The target is a DUF2141 domain-containing protein, possibly a single domain of it: MADIVSVKKLSDSTREAVFAFQYQYVDTGDESAVLKIDVSTLAPNANGEACTAVRIIEGWWVIKSMTVRILADADVDIILMNIGDDDIGYHDFSKFGGLPSTKSYGTNPTGDVKFTTAGAGAVGDSYQLVLRVIKEY

The starting binder is a nanobody, numbered sequentially along its chain: QVQLVESGGGLVQAGGSLRLSCAASGSISRIDDYGWYRQAPGKERELVAAIFRIVGTGYYADSVKGRFTISRDNAKNTVYLQMNSLKPEDTAVYYCAAARNYDDELYWGQGTQVTVSS

This is the structural model for those sequences.
Amino acid sequence: MADIVSVKKLSDSTREAVFAFQYQYVDTGDESAVLKIDVSTLAPNANGEACTAVRIIEGWWVIKSMTVRILADADVDIILMNIGDDDIGYHDFSKFGGLPSTKSYGTNPTGDVKFTTAGAGAVGDSYQLVLRVIKEY
Amino acid sequence: QVQLVESGGGLVQAGGSLRLSCAASGSISRIDDYGWYRQAPGKERELVAAIFRIVGTGYYADSVKGRFTISRDNAKNTVYLQMNSLKPEDTAVYYCAAARNYDDELYWGQGTQVTVSS
């Protein structure tokens, strides 16, 4: 038995990627620093250089009876976003260039994105997120 | 319609500090994000710092990390830029900008001059 979890890469161009994330509580509960975007899996640029980090530039979400914290992975994780429970939302960060790069802060940043949640414990607790990110090389 | 008014600019010696303020008025209930830009003579306007409605680490240009701090007071509809350890290279006109989440518009202030003397 396990919670229902999905991470799907909807697109992956040289400049941008779009990811869809889903969680539904079944019997396990909250995520703790769970890897969601592994930048090493993203396509390289035209010069063959690997993606090393991302900046979140746009997000859509529906969250029910739990909270979601989006983290940049480092020795001590860096909080990029806090999204409260029972939230249906949208945010365009691109007018100011996006949220900080996943390599901008922290010690030994990997460029990866992780989620931590709170409050998942009953049937119906769920999140759905779509994030559009700018790739850095 | 959003109006932005900057204040706090002026002349300061290198190593000194200034605090810029930007007061927002008008249709302010939907402002999500603020930014500070600067433009030195003969150079392109550059983003210095940004602060987003969704709580997290704000953005800073590499040239100001550790010296400048952006903050906001939502009760006063005001954004601040605390500038410490100022250098002559920080001399520029500083502009406040605001974004509304569902609009394409970026709203601008008139700018305030900051001059850092050596």
């Amino acid at each position: 038995m396990a919670d229902i979890v999905s991470v799907k890469k909807l697109s992956d161009s040289t400049r941008e990627a779009v990811f869809a994330f889903q969680y539904q509580y079944v019997d396990t509960g909250d995520e703790s620093a769970v890897l969601k975007i592994d930048v090493s899996t993203l396509a390289p640029n035209a010069n063959g250089e690997a993606c090393t980090a991302v900046r979140i530039i746009e997000g859509w979400w529906v969250i029910k009876s739990m909270t979601v914290r989006i983290l940049a992975d480092a020795d001590v994780d860096i909080i990029l976003m806090n999204i409260g429970d029972d939230d249906i939302g949208y945010h365009d960060f691109s007018k100011f260039g996006g949220l900080p790069s996943t390599k901008s802060y922290g010690t030994n940043p990997t460029g990866d994105v992780k989620f931590t949640t709170a409050g998942a414990g009953a049937v119906g607790d769920s999140y759905q997120l779509v994030l559009r990110v700018i790739k850095e090389y | 319609q959003v109006q932005l008014v900057e204040s706090g600019g002026g002349l300061v010696q290198a190593g000194g500090s200034l605090r810029l303020s930007c007061a927002a008025s008008g249709s302010i209930s939907r402002i999500d994000d603020y930014g500070w830009y600067r433009q030195a003579p003969g150079k392109e306007r550059e983003l210095v710092a940004a602060i987003f409605r969704i709580v997290g680490t704000g953005y800073y240009a590499d040239s100001v990390k550790g010296r400048f701090t952006i903050s906001r007071d939502n009760a006063k509809n005001t954004v601040y830029l605390q500038m410490n350890s100022l250098k002559p290279e920080d001399t520029a006109v500083y502009y406040c900008a605001a974004a509304r989440n569902y609009d394409d518009e970026l709203y601008w202030g008139q700018g305030t001059q900051v001059t850092v003397s050596s």

The site combines target strands, bearing W61, I78 to I83 and Y90 to D92, with loops bearing F93, K95, F96, L99 and Y105. The binder's CDR1 meets target H91, CDR2 reaches from F93 across to Y105, and CDR3 lies along Y90 and K95. All three loops join framework residues around target F96. Nothing here was measured: the structures and all effects on binding are model predictions.

The first trial is F52W, in CDR2, where the phenylalanine rests against target F93, F96 and L99. Predicted binding is improved, and this design becomes the baseline, the standard for the next comparison. The tryptophan keeps those neighbours, reaches target G98 and P100, and hydrogen-bonds to the F93 backbone, although binder R53 loses its hydrogen bond to target H91. The larger ring probably covers the nonpolar patch more fully while supplying an NH donor that phenylalanine lacks.

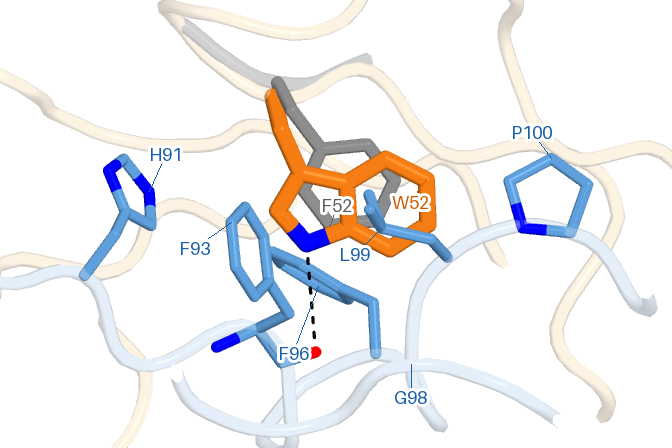
F52W with target H91, F93, F96, G98, L99 and P100, showing the old side chain in gray, the new in orange and the target residues in blue. These views use one predicted model apiece and draw its polar contacts as dashes; the description keeps to bonds found in a majority of the models.

D33L replaces a CDR1 aspartate that hydrogen-bonds to target H91 and lies against both H91 and F96. Predicted binding is greatly reduced. The variant cannot be placed reliably on the target, so its contacts are unknown. Leucine is of similar size but cannot accept a hydrogen bond, which suggests that the polar link to the histidine matters.

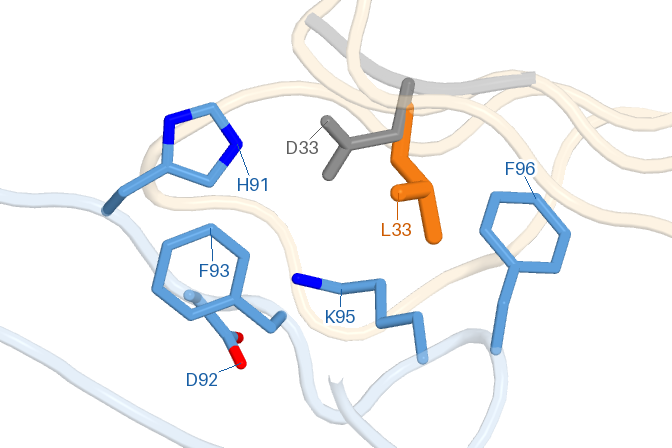
D33L laid onto the earlier design's pose, with target H91, D92, F93, K95 and F96.

Next door, Y34F removes the hydroxyl from a tyrosine that only grazes target F96. Predicted binding is essentially unchanged, and the baseline keeps its tyrosine. The phenylalanine makes the same marginal contact, so the hydroxyl seems to contribute little.

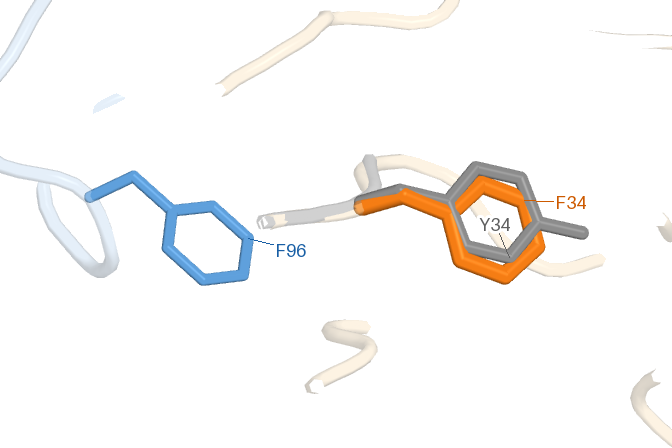
Y34F with target F96.

In CDR3, L106F replaces a leucine that sits against target K95 and F96. The variant is a poorer predicted binder. The phenylalanine touches the same residues, so the contacts do not explain the loss; a rigid ring may simply fit this space less well.

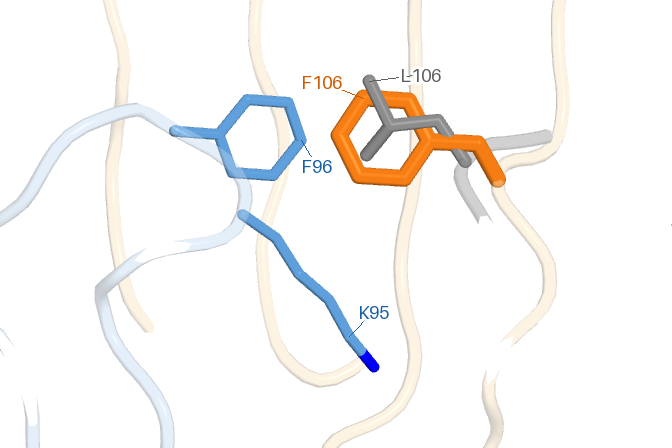
L106F with target K95 and F96.

Y59F alters a CDR2 tyrosine that leans on target R55. Predicted binding stays about level, and the replacement is set aside. The new ring only skims target R55, P100 and Y105, suggesting that close contact with the arginine is dispensable.

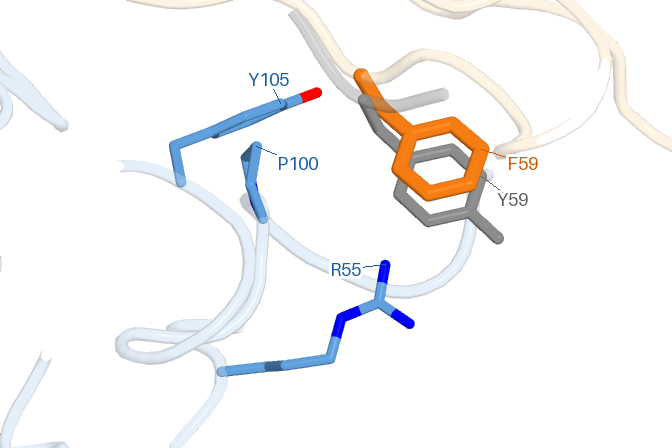
Y59F with target R55, P100 and Y105.

A97S adds a hydroxyl to a CDR3 alanine in contact with target F96. With predicted binding much the same, the alanine stays. Serine preserves the contact and is apparently small enough to fit, but gains no hydrogen bond to the target.

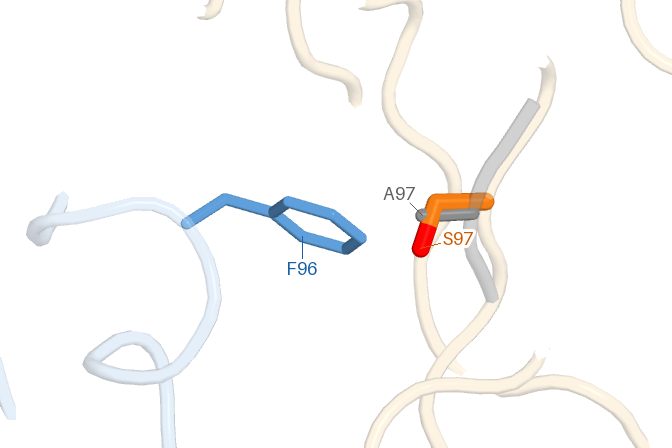
A97S with target F96.

V55A shortens a CDR2 valine that lies against target F93 and L99. The result is a better predicted binder and the new baseline. The alanine only brushes target L80, M81 and L99, but neighbouring binder G56 gains a main-chain hydrogen bond to the L80 backbone. Removing the branched side chain probably lets the loop settle against the target strand, outweighing the lost nonpolar contact.

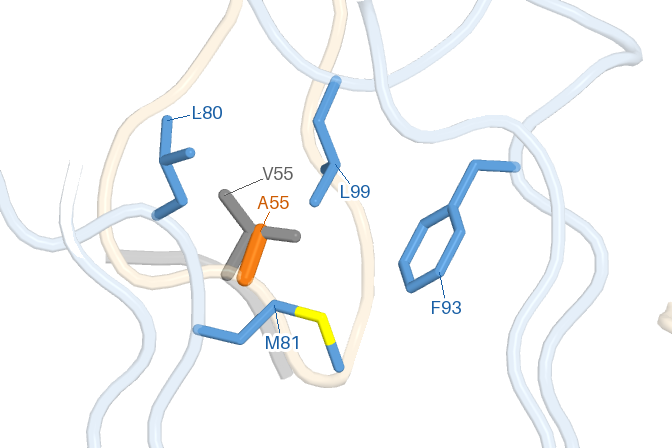
V55A with target L80, M81, F93 and L99.

D32N neutralizes a CDR1 aspartate that, in this baseline, makes only slight contact with target H91. Predicted binding is reduced. The asparagine sits more firmly against H91, and binder I54 gains a backbone hydrogen bond with target N82. However, binder R53 and N101 lose contact with H91, and binder R100 loses its backbone bond to target K95. The aspartate's charge may help organize the surrounding loops.

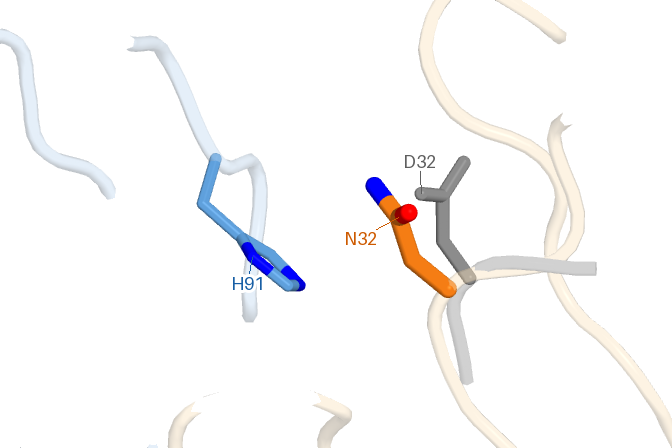
D32N with target H91.

R100K exchanges one positive residue for another in CDR3, where the arginine's backbone hydrogen-bonds to target K95. Predicted binding is about the same, and arginine is retained. The lysine has only a glancing contact with K95, so that bond appears to carry little weight alone.

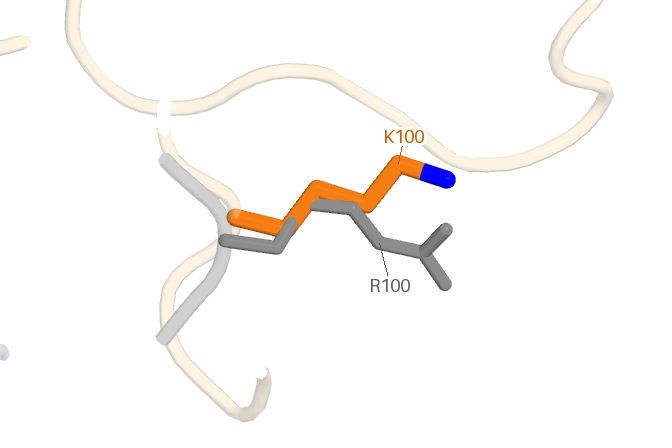
R100K, with no target residue near enough to be drawn.

D104A removes a CDR3 carboxylate at the fringe of target K95. Predicted binding is effectively unchanged, as is the baseline. Alanine remains just as peripheral, suggesting that the nearby opposite charges were not forming a useful pair.

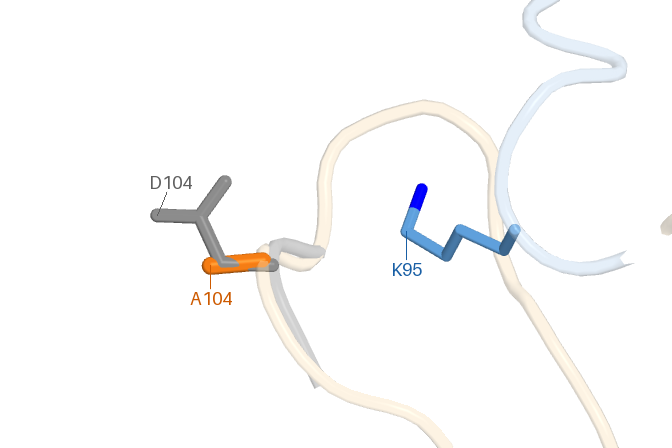
D104A with target K95.

G58S adds a side chain to a CDR2 glycine whose backbone hydrogen-bonds to target Y105. The variant is a comparable predicted binder and is not carried forward. Serine keeps the bond, while binder T57 gives up its hydrogen bonds to target I79 and its contact with Y105, touching target P100 instead. The loop seems able to rearrange without net benefit.

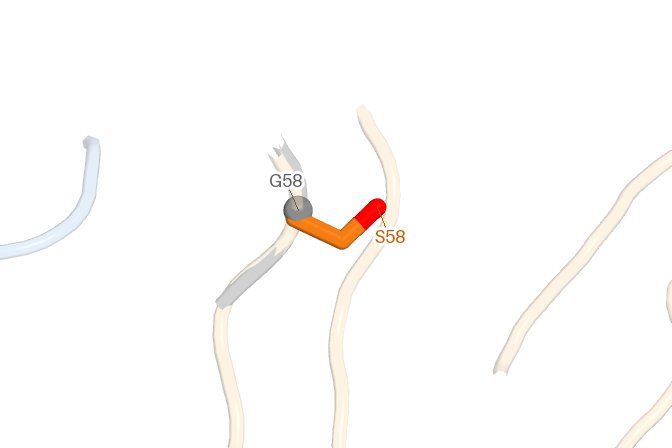
G58S, with no target residue near enough to be drawn.

R100W puts a large aromatic residue in place of the binder arginine whose backbone bonds to target K95. Predicted binding holds steady, so arginine again stays. The bond survives and the ring finds no new partner. Together with the lysine result, this suggests that the side chain plays little part in recognition.

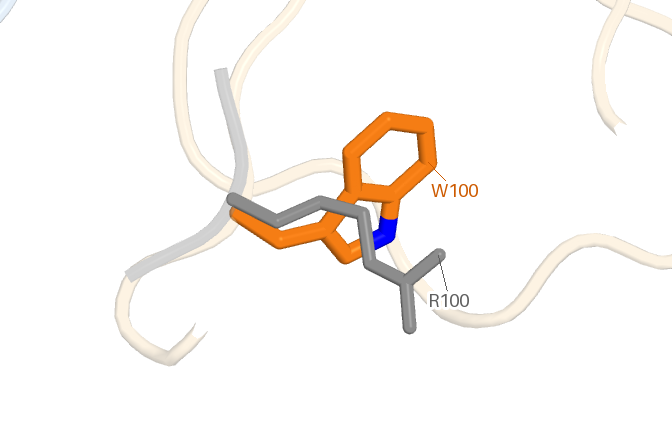
R100W, with no target residue near enough to be drawn.

D103L replaces another CDR3 residue that hydrogen-bonds to target K95 through its backbone. There is no appreciable change in predicted binding, and the baseline stands. Leucine maintains the bond, though binder R100 loses its own. A main-chain interaction evidently can persist without the aspartate's charge.

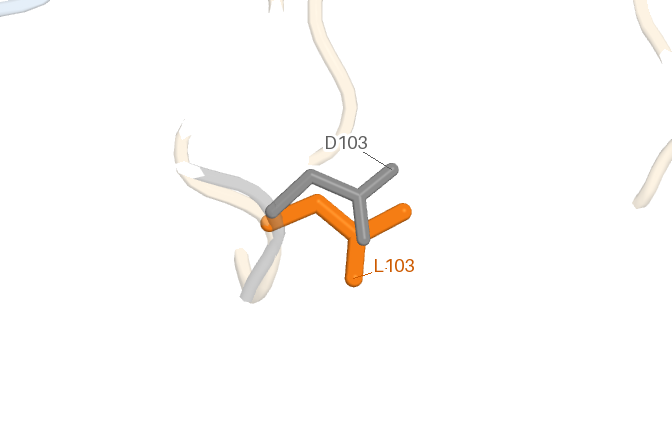
D103L, with no target residue near enough to be drawn.

G58P returns to the CDR2 glycine bonded through its backbone to target Y105. Predicted binding is improved, and proline enters the baseline. The Y105 bond remains, while the binder's G56 loses its backbone bond to target L80 and its A55 gains one to target N82. Binder I54 and T57 also gain contact with target M81 and I78, respectively. Proline restricts backbone rotation and probably holds CDR2 in a shape that suits the strand.

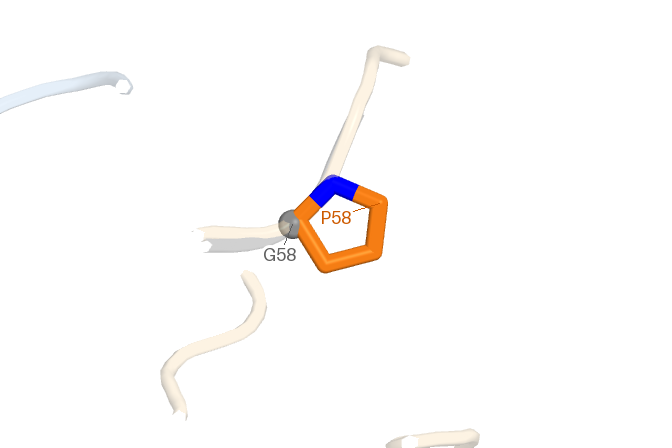
G58P, with no target residue near enough to be drawn.

P58I exchanges that proline, with its backbone bond to target Y105, for a branched nonpolar residue. This yields a poorer predicted binder, and proline is kept. The Y105 bond persists, but the contacts gained with proline disappear. Binder G56 bonds to target L80 again, and binder A55 and T57 meet target L99 and L80, respectively. Since glycine, serine and isoleucine all make the Y105 bond too, proline's advantage probably lies in its constraint on the loop.

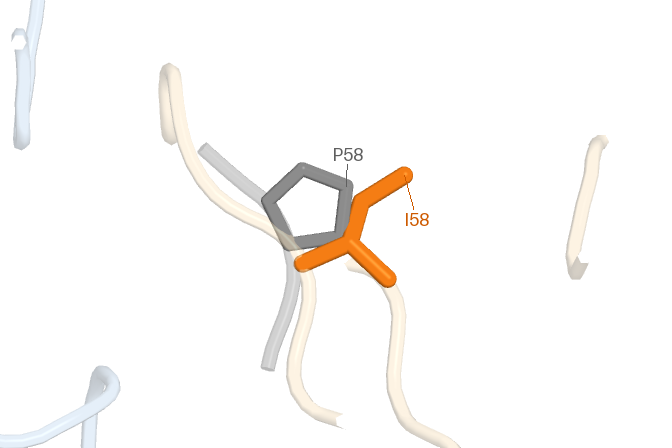
P58I, with no target residue near enough to be drawn.

G35Y introduces a large ring at a CDR1 glycine that lies just within reach of target F96. Predicted binding is sharply reduced. The binder shifts position, and the tyrosine finds no consistent target contact. Binder D33 loses its hold on target H91 and F96. New interactions, including a salt bridge from binder R53 to target D87, do not compensate. The glycine probably leaves room that the original arrangement around F96 needs.

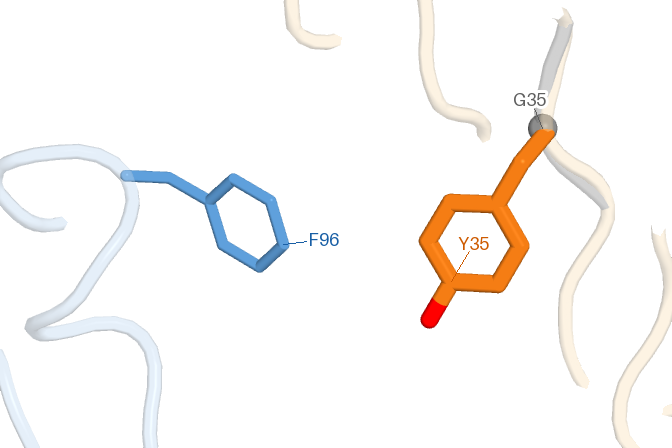
G35Y with target F96, the old binder laid onto the new pose.

The best design carries F52W, V55A and G58P, all in CDR2. It is a far better predicted binder than the starting nanobody, and its interface is modelled with confidence: QVQLVESGGGLVQAGGSLRLSCAASGSISRIDDYGWYRQAPGKERELVAAIWRIAGTPYYADSVKGRFTISRDNAKNTVYLQMNSLKPEDTAVYYCAAARNYDDELYWGQGTQVTVSS

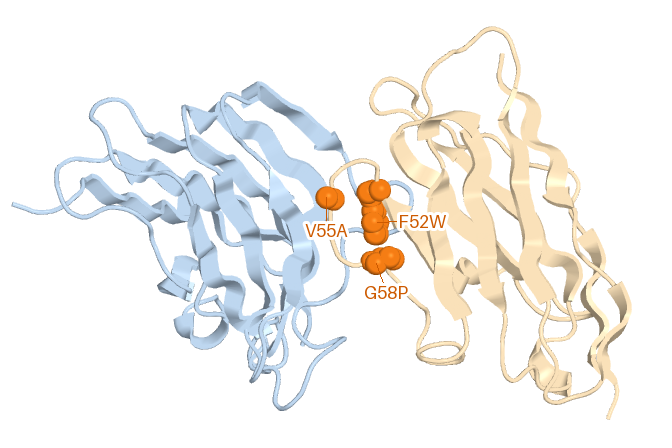
The whole final complex, with the target in pale blue, the binder in pale orange and the side chains that differ from the start as orange spheres.

The predictions favor a binder that surrounds target F96 without crowding it. Binder Y37, L47, A50, A97, A99 and L106 line this pocket, with leucine preferred to phenylalanine at 106 and either alanine or serine accepted at 97. Tryptophan at binder position 52 covers the target patch from F93 to P100 and bonds to its backbone. Beside target H91, aspartate is favored at binder positions 32 and 33.

Along the target strand from I78 to N82, the predictions favor main-chain pairing by CDR2, supported by a small residue at binder position 55 and proline at 58, with binder I54 supplying nonpolar contact. Binder positions 34, 59, 100, 103 and 104 tolerate the replacements tried but gain nothing from them. The changes most strongly disfavored are a nonpolar side chain in place of binder D33 and a bulky one in place of binder G35.